User: How can a nanobody cover a surface where greasy helical side chains sit beside loops full of lysine and aspartate? The target is an L-threonylcarbamoyladenylate synthase from unclassified Diapherotrites, possibly just one domain.

Target sequence: MNVGIKTAVFVLKKNGVIVYPTETSYGIGCKISDIKSIKRIREIKQDRKKPFVILVSSKEMAQKFAEINPEAEKLLEEFKGNLTLIVPKKTRGTELIPKEVSEKTIALRISSNEIANSIVETIGEPIISTSANLSGKKPIYSFKEAVKILGKKVDFIFDAKTLAENEPSTIYDVQEKKIVRKGKTTLKEIETFRKSFIKKMAKK

Starting nanobody: QVQLQESGGGLVQPGGSLRLSCAASGTSISEWFKGWYRQAPGKERELVASILPSGRILYAESVEGRFTISRDNVKNTLYLQMNSLKPEDTAMYYCRDELHRSWGQGTQVTVSS

Predicted complex (target, then binder):
Amino acid sequence: MNVGIKTAVFVLKKNGVIVYPTETSYGIGCKISDIKSIKRIREIKQDRKKPFVILVSSKEMAQKFAEINPEAEKLLEEFKGNLTLIVPKKTRGTELIPKEVSEKTIALRISSNEIANSIVETIGEPIISTSANLSGKKPIYSFKEAVKILGKKVDFIFDAKTLAENEPSTIYDVQEKKIVRKGKTTLKEIETFRKSFIKKMAKK
Amino acid sequence: QVQLQESGGGLVQPGGSLRLSCAASGTSISEWFKGWYRQAPGKERELVASILPSGRILYAESVEGRFTISRDNVKNTLYLQMNSLKPEDTAMYYCRDELHRSWGQGTQVTVSS
Repeated sequence: MNVGIKTAVFVLKKNGVIVYPTETSYGIGCKISDIKSIKRIREIKQDRKKPFVILVSSKEMAQKFAEINPEAEKLLEEFKGNLTLIVPKKTRGTELIPKEVSEKTIALRISSNEIANSIVETIGEPIISTSANLSGKKPIYSFKEAVKILGKKVDFIFDAKTLAENEPSTIYDVQEKKIVRKGKTTLKEIETFRKSFIKKMAKK
Repeated sequence: QVQLQESGGGLVQPGGSLRLSCAASGTSISEWFKGWYRQAPGKERELVASILPSGRILYAESVEGRFTISRDNVKNTLYLQMNSLKPEDTAMYYCRDELHRSWGQGTQVTVSS
């Protein structure tokens, strides 16, 4: 395992806040179980109300923490990295998402970034994902810029050098069947996939 | 160019103590994530202790309560005080500067009866 991934995991296990690479830009995160760090991230971002996305490492992790039907499960896998789904929170069990993240629904995606995915998988619970930029500023794509802006505000920054500049993920509400945030994945692509999936399941 | 030089290792009996030093040049001990790592024979390197730029100190669970990390900004030196040493602490100990991706050469700690 990469030393940087081990260090990020170590910091997260000690209830720290990290900056890490994603498929779009550098993100800020902490464990969803780490309430103090969730509040700390909101303070760093100066954004008390913007909903957080959580990263999950797999469909199996998504199913542990949220109400995911088979169609939504396949959407997450098919469009991972490019599609964030809003789904109902799980209301019972031991893997519950705290109210400090969201009340009734949660926005989640499977990261296509191998470093982010490895960190989440090793931690064994979702992590908060929000862009590393301060509110109202452009996204951070370079390690050196992340250090300059956030180096004294967070506990660790993963050095992934300079990231490619990519569009944010599309946010799609599964229950309301509408796009909440436009990104690379279009509504047409989502609906086309859903129709194909339904047809394939009917033939089984 | 960043240079990190570890010293203070040696052979000690179980229950003994050692103080490791990491002298830095070309980088400031106080400005970015710097920590102590160790590598036992046949194992991967692991983080042992760190001082973050915020001043927060983190320890691996296996050493918490026995090891103390500190720094001297005037000497630009990072320290690791290791007390109540166990055979499991036997390893090569390294300091690292995450900003410059720099390692020191390491200092050997051997805990043996």

Expert: It has to bury nonpolar surface without leaving charged groups stranded away from water or a partner. Every structure and outcome here is computed, with binding judged from a predicted interface rather than measured. Numbering is sequential along each chain, not by an antibody scheme.

User: With the starting nanobody as the reference, what does S30→D in CDR1 do?

Expert: Predicted binding is essentially unchanged. Serine has no steady target contact, while the aspartate variant hydrogen-bonds to target K152 through backbone. That brings no evident benefit, so the reference stays.

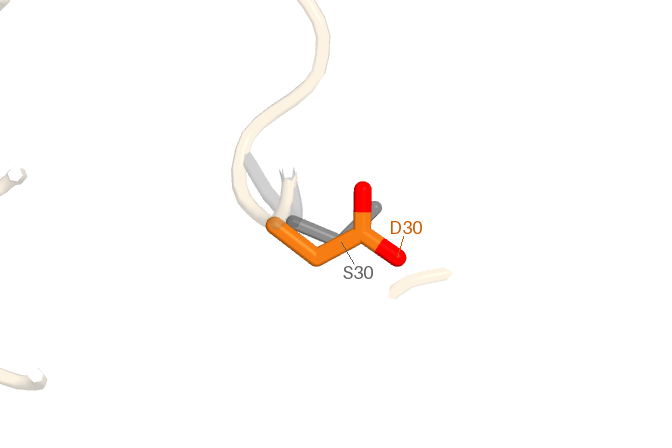
S30→D has no target residue near enough to draw; close-ups show old side chains in gray, new ones in orange and target residues in blue. These views use one predicted model apiece and draw its polar contacts as dashes; the discussion ignores those that don't recur across predictions.

User: What about L99→D in CDR3?

Expert: It ranks lower and is dropped. Leucine rests against target F143 and V147, whereas the aspartate variant cannot be placed reliably. A carboxylate probably pays too much to shed water beside this hydrophobic patch.

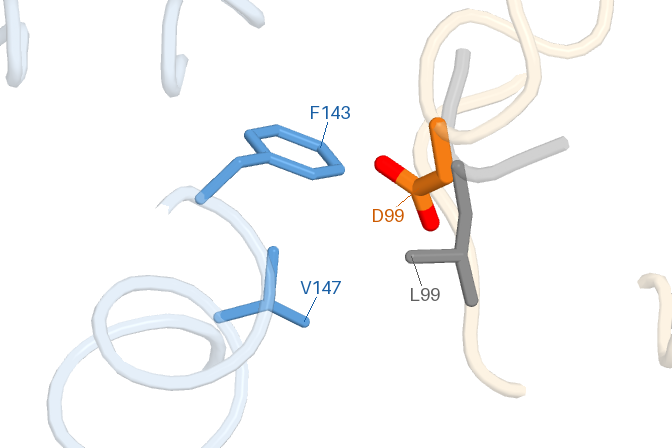
L99→D with target F143 and V147.

User: And L58→F/Y59→Q/R101→Y?

Expert: This is a large predicted loss, with no dependable binding geometry. In the reference, CDR2's L58 lies against target F10, V11 and K14, Y59 makes a backbone hydrogen bond with K14, and CDR3's R101 forms a salt bridge with target D159. Any of the three mutations could be responsible.

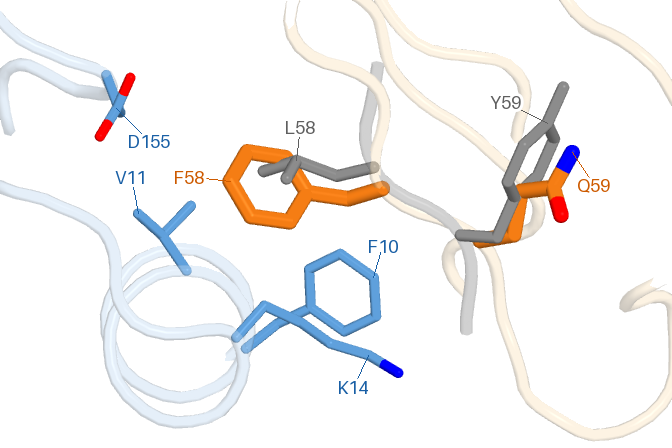
L58→F and Y59→Q with target F10, V11, K14 and D155.

User: How does L52→A/P53→G/S54→T in CDR2 fare?

Expert: It ranks far higher and becomes the reference. Alanine keeps leucine's contact with target D155, and glycine, like proline, only grazes G151 and K152. Threonine settles against target K152, K153 and V154, where serine hardly reached the surface. Binder R101 also loses its proximity to the like-charged target K161. A less bulky, more flexible CDR2 may fit this loop better, though no single mutation can be credited.

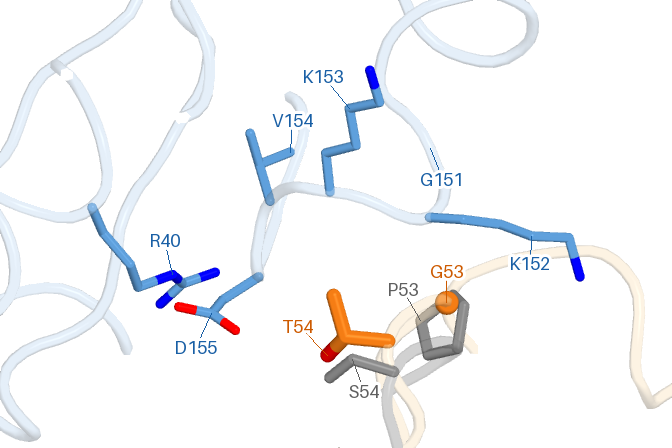
S54→T and P53→G with the target loop from G151 to D155, and R40.

User: What happens with A52→L/Y59→R/R101→S?

Expert: Predicted binding is sharply reduced, so the reference stands. Position 52 still touches target D155, and position 59 skims F10 and K14 with either side chain. S101 hydrogen-bonds to target D159 but forfeits the salt bridge. Two more bridges vanish, from binder R56 to D155 and from binder E64 to K14. Weaker charge pairing is a plausible cause.

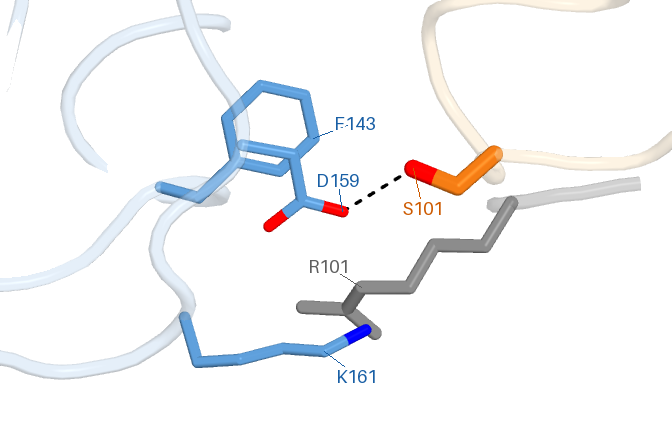
R101→S with target F143, D159 and K161.

User: And S30→D/W32→F/T54→W?

Expert: The variant is computed to be favorable and takes over as the reference. Position 30 only brushes target K152, before and after. In CDR1, F32 keeps tryptophan's contacts with target V147 and I157, trading G151 and F156 for F143. W54 lies against target R40, V154 and D155 and hydrogen-bonds to D155. An indole offers both a broad face and an NH donor, which may outweigh the polar contacts lost by binder E44 and E64, but its contribution is not isolated.

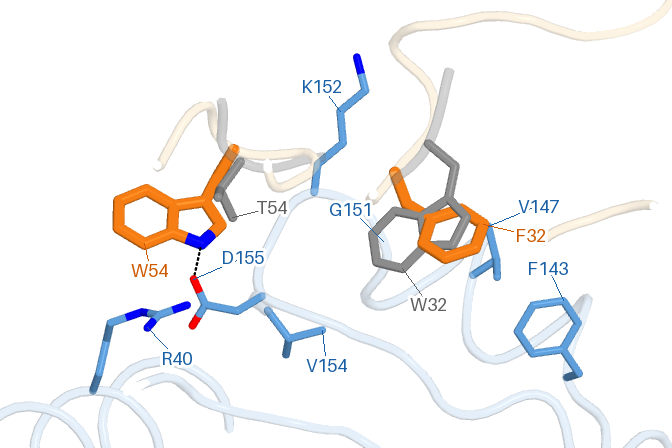
T54→W and W32→F with target R40, F143, V147, V154 and D155.

User: What does F33→K/W54→V/Y59→L do?

Expert: By the model it is much less likely to bind, and no trustworthy complex emerges. Lysine puts a charge where CDR1's F33 meets target T7 and F156, and valine cannot supply W54's side-chain hydrogen bond to D155. Either could matter, as could replacing Y59 beside target K14.

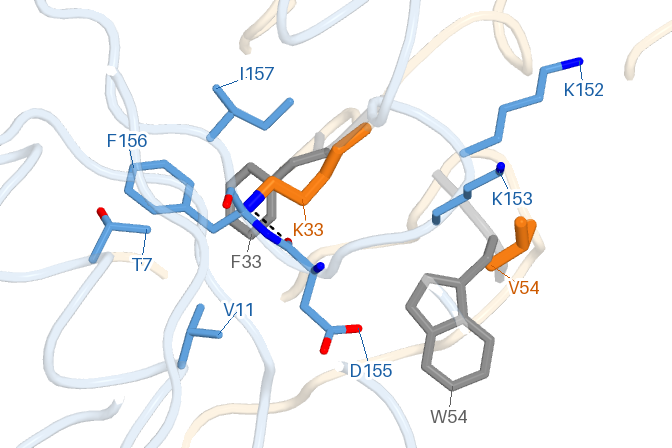
W54→V and F33→K with target T7, K152, K153, D155 and F156.

User: Does E98→D in CDR3 change anything?

Expert: It ranks about level, and E98 stays. Both acids make only glancing contact with target F143, F156 and D159, so shortening the side chain seems to give up little and add little.

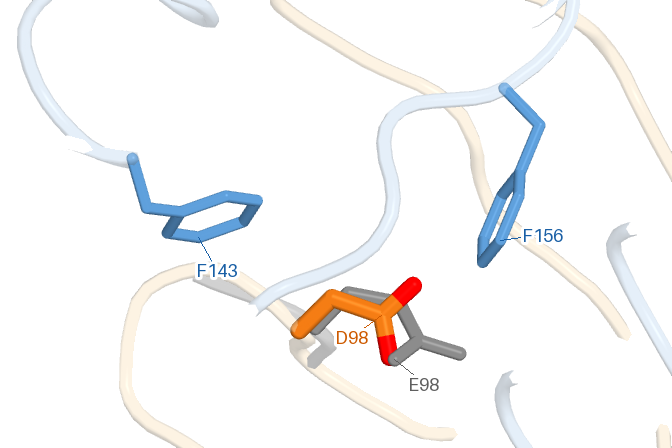
E98→D with target F143 and F156.

User: How about A52→T/G53→R/R101→N?

Expert: The result is computed to be strongly unfavorable, with the binder's placement uncertain. A52 sits against target D155 and G53 lies near G151, K152 and V154, so larger residues may crowd that loop, and arginine brings positive charge toward its lysines. Asparagine also cannot reproduce R101's ion pair with target D159.

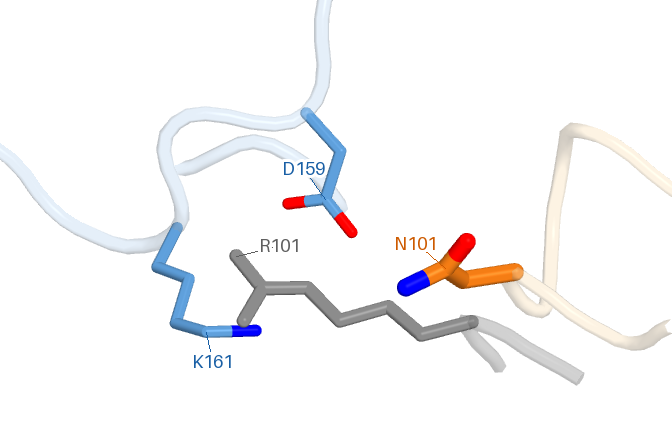
R101→N with target D159 and K161.

User: What about R56→N in CDR2?

Expert: Predicted binding holds roughly steady, and the reference keeps R56. Arginine hydrogen-bonds to the backbone of target K14 and N15 and forms a salt bridge with D155. Asparagine makes just a hydrogen bond to D155, while binder W54 gains contact with K153 and binder E64 pairs with K14 again. These may compensate, and a positive charge here appears dispensable.

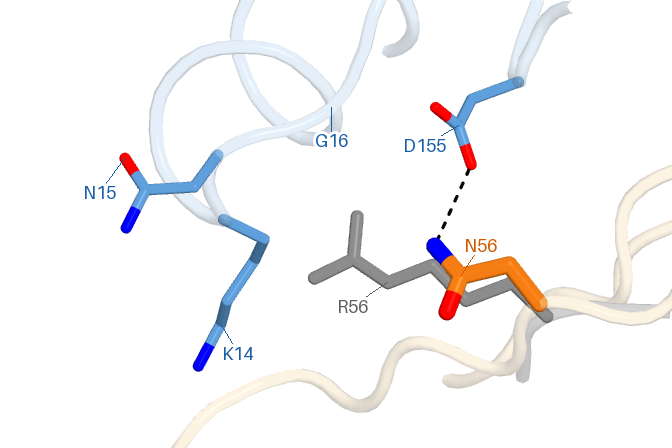
R56→N with target K14, N15, G16 and D155.

User: And S50→D/G53→L/Y59→H?

Expert: It ranks far lower and yields no credible arrangement. CDR2's S50 sits at the edge of target F10, an unpromising neighbor for a carboxylate. Leucine adds bulk near target G151 and K152, and histidine alters the residue bonded to K14. Their effects cannot be separated.

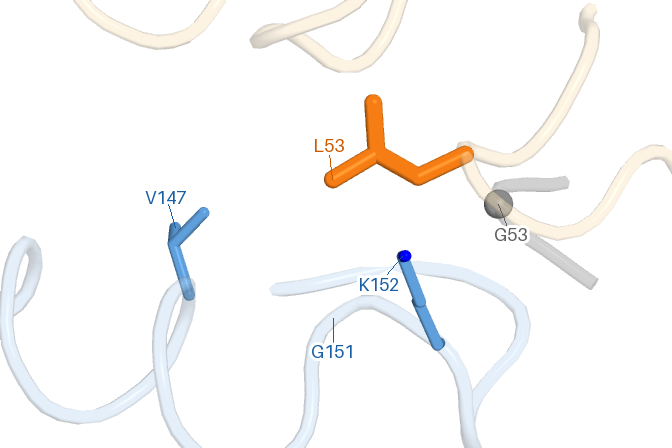
G53→L with target V147, G151 and K152.

User: What comes of F32→M/F33→H/R101→F?

Expert: A predicted loss, so none is kept. M32 holds target F143 and V147, exchanging I157 for G151. H33 retains F156 but loses T7, and F101 touches D159 and K161 without a salt bridge. Binder A52's contact with D155 and Y59's bond to K14 also go, although W54 gains K153. Poorer nonpolar coverage and the missing ion pair may both contribute.

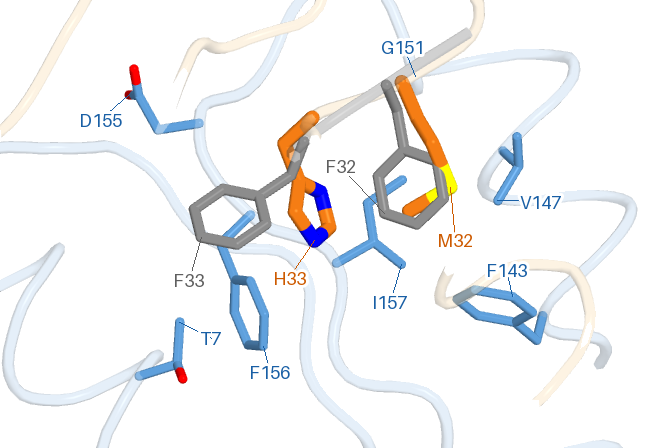
F32→M and F33→H with target T7, F143, V147, G151, F156 and I157.

User: How does R56→K/Y59→T/R101→L compare?

Expert: It is far less likely to bind, by the model. K56 keeps the bond to target N15's backbone but loses K14 and D155, and sits near the like-charged R40. T59 preserves the backbone bond to K14, while L101 touches D159 without pairing with its charge. Binder W54 loses its packing with V154 and D155. The regained bridge from binder E64 to K14 apparently cannot offset all this.

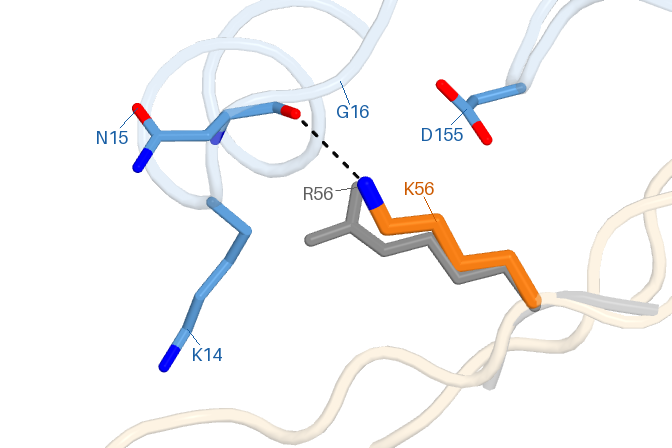
R56→K with target K14, N15, G16 and D155.

User: What does E98→T do?

Expert: It gives a predicted gain and becomes the reference. Where glutamate hardly engaged the target, threonine nestles against F143 and V147. A small neutral residue with a methyl group likely suits that patch better than either acid. Contacts shift elsewhere too: binder E31 and F32 reach K152 and E44 regains its bond to M1, while F32 loses F143, L99 loses V147 and R101 loses K161.

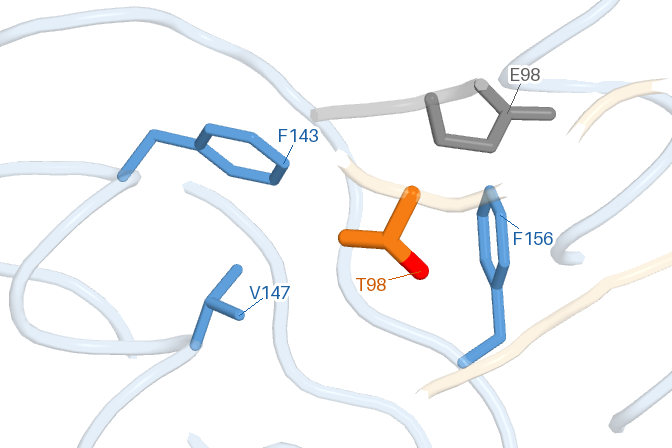
E98→T with target F143, V147 and F156.

User: And R56→Y?

Expert: Predicted binding is greatly reduced, and the model finds no convincing complex. Arginine's bonds to target K14, N15 and D155 are at stake, but asparagine was tolerated in the previous reference, so lost charge is an unlikely full explanation. The rigid ring may simply not fit this polar spot.

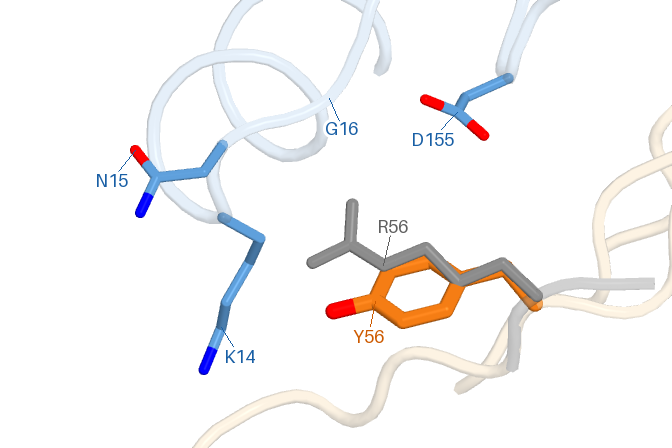
R56→Y with target K14, N15, G16 and D155.

User: Which design is best overall?

Expert: The reference carrying S30→D/W32→F/L52→A/P53→G/S54→W/E98→T relative to the start. It ranks far higher than the starting nanobody, and its interface is predicted with confidence.

Final sequence: QVQLQESGGGLVQPGGSLRLSCAASGTSIDEFFKGWYRQAPGKERELVASIAGWGRILYAESVEGRFTISRDNVKNTLYLQMNSLKPEDTAMYYCRDTLHRSWGQGTQVTVSS

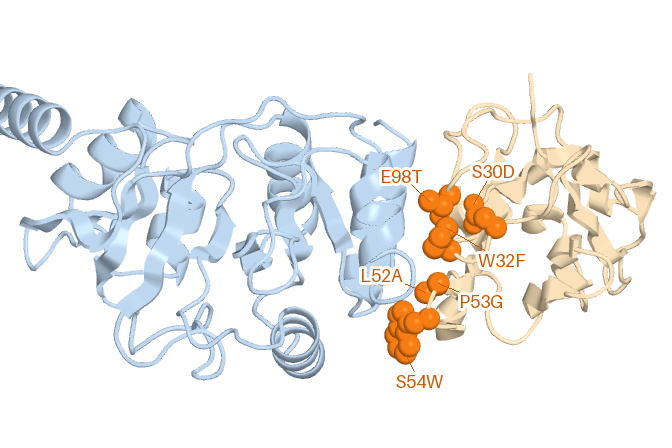
The final complex, with the target in pale blue, the binder in pale orange and side chains that differ from the start as orange spheres.

User: So what does this target want from a binder?

Expert: The predictions favor uncharged side chains over its hydrophobic surface: binder T98 against target F143 and V147, F32 against V147, F33 against T7 and F156, and L58 against F10 and V11. Framework Y37, L47 and W103 cover target V3, T7 and F10, while E44 and R45 bond to M1 and K6, though none of these was varied.

Along the target loop from G151 to D155, they favor small residues at binder 52 and 53, tryptophan at 54, and arginine or asparagine at 56 as a partner for D155. R101, paired with target D159, and Y59, beside K14, look worth keeping: every variant replacing either ranks lower, although always with other mutations present.

The clearest things to avoid, by the model, are aspartate at 99 and tyrosine at 56, and threonine is preferable to an acid at 98. Bulk at 52 or 53 and polar or charged replacements for F33 also look unfavorable, but that evidence comes only from combined mutations.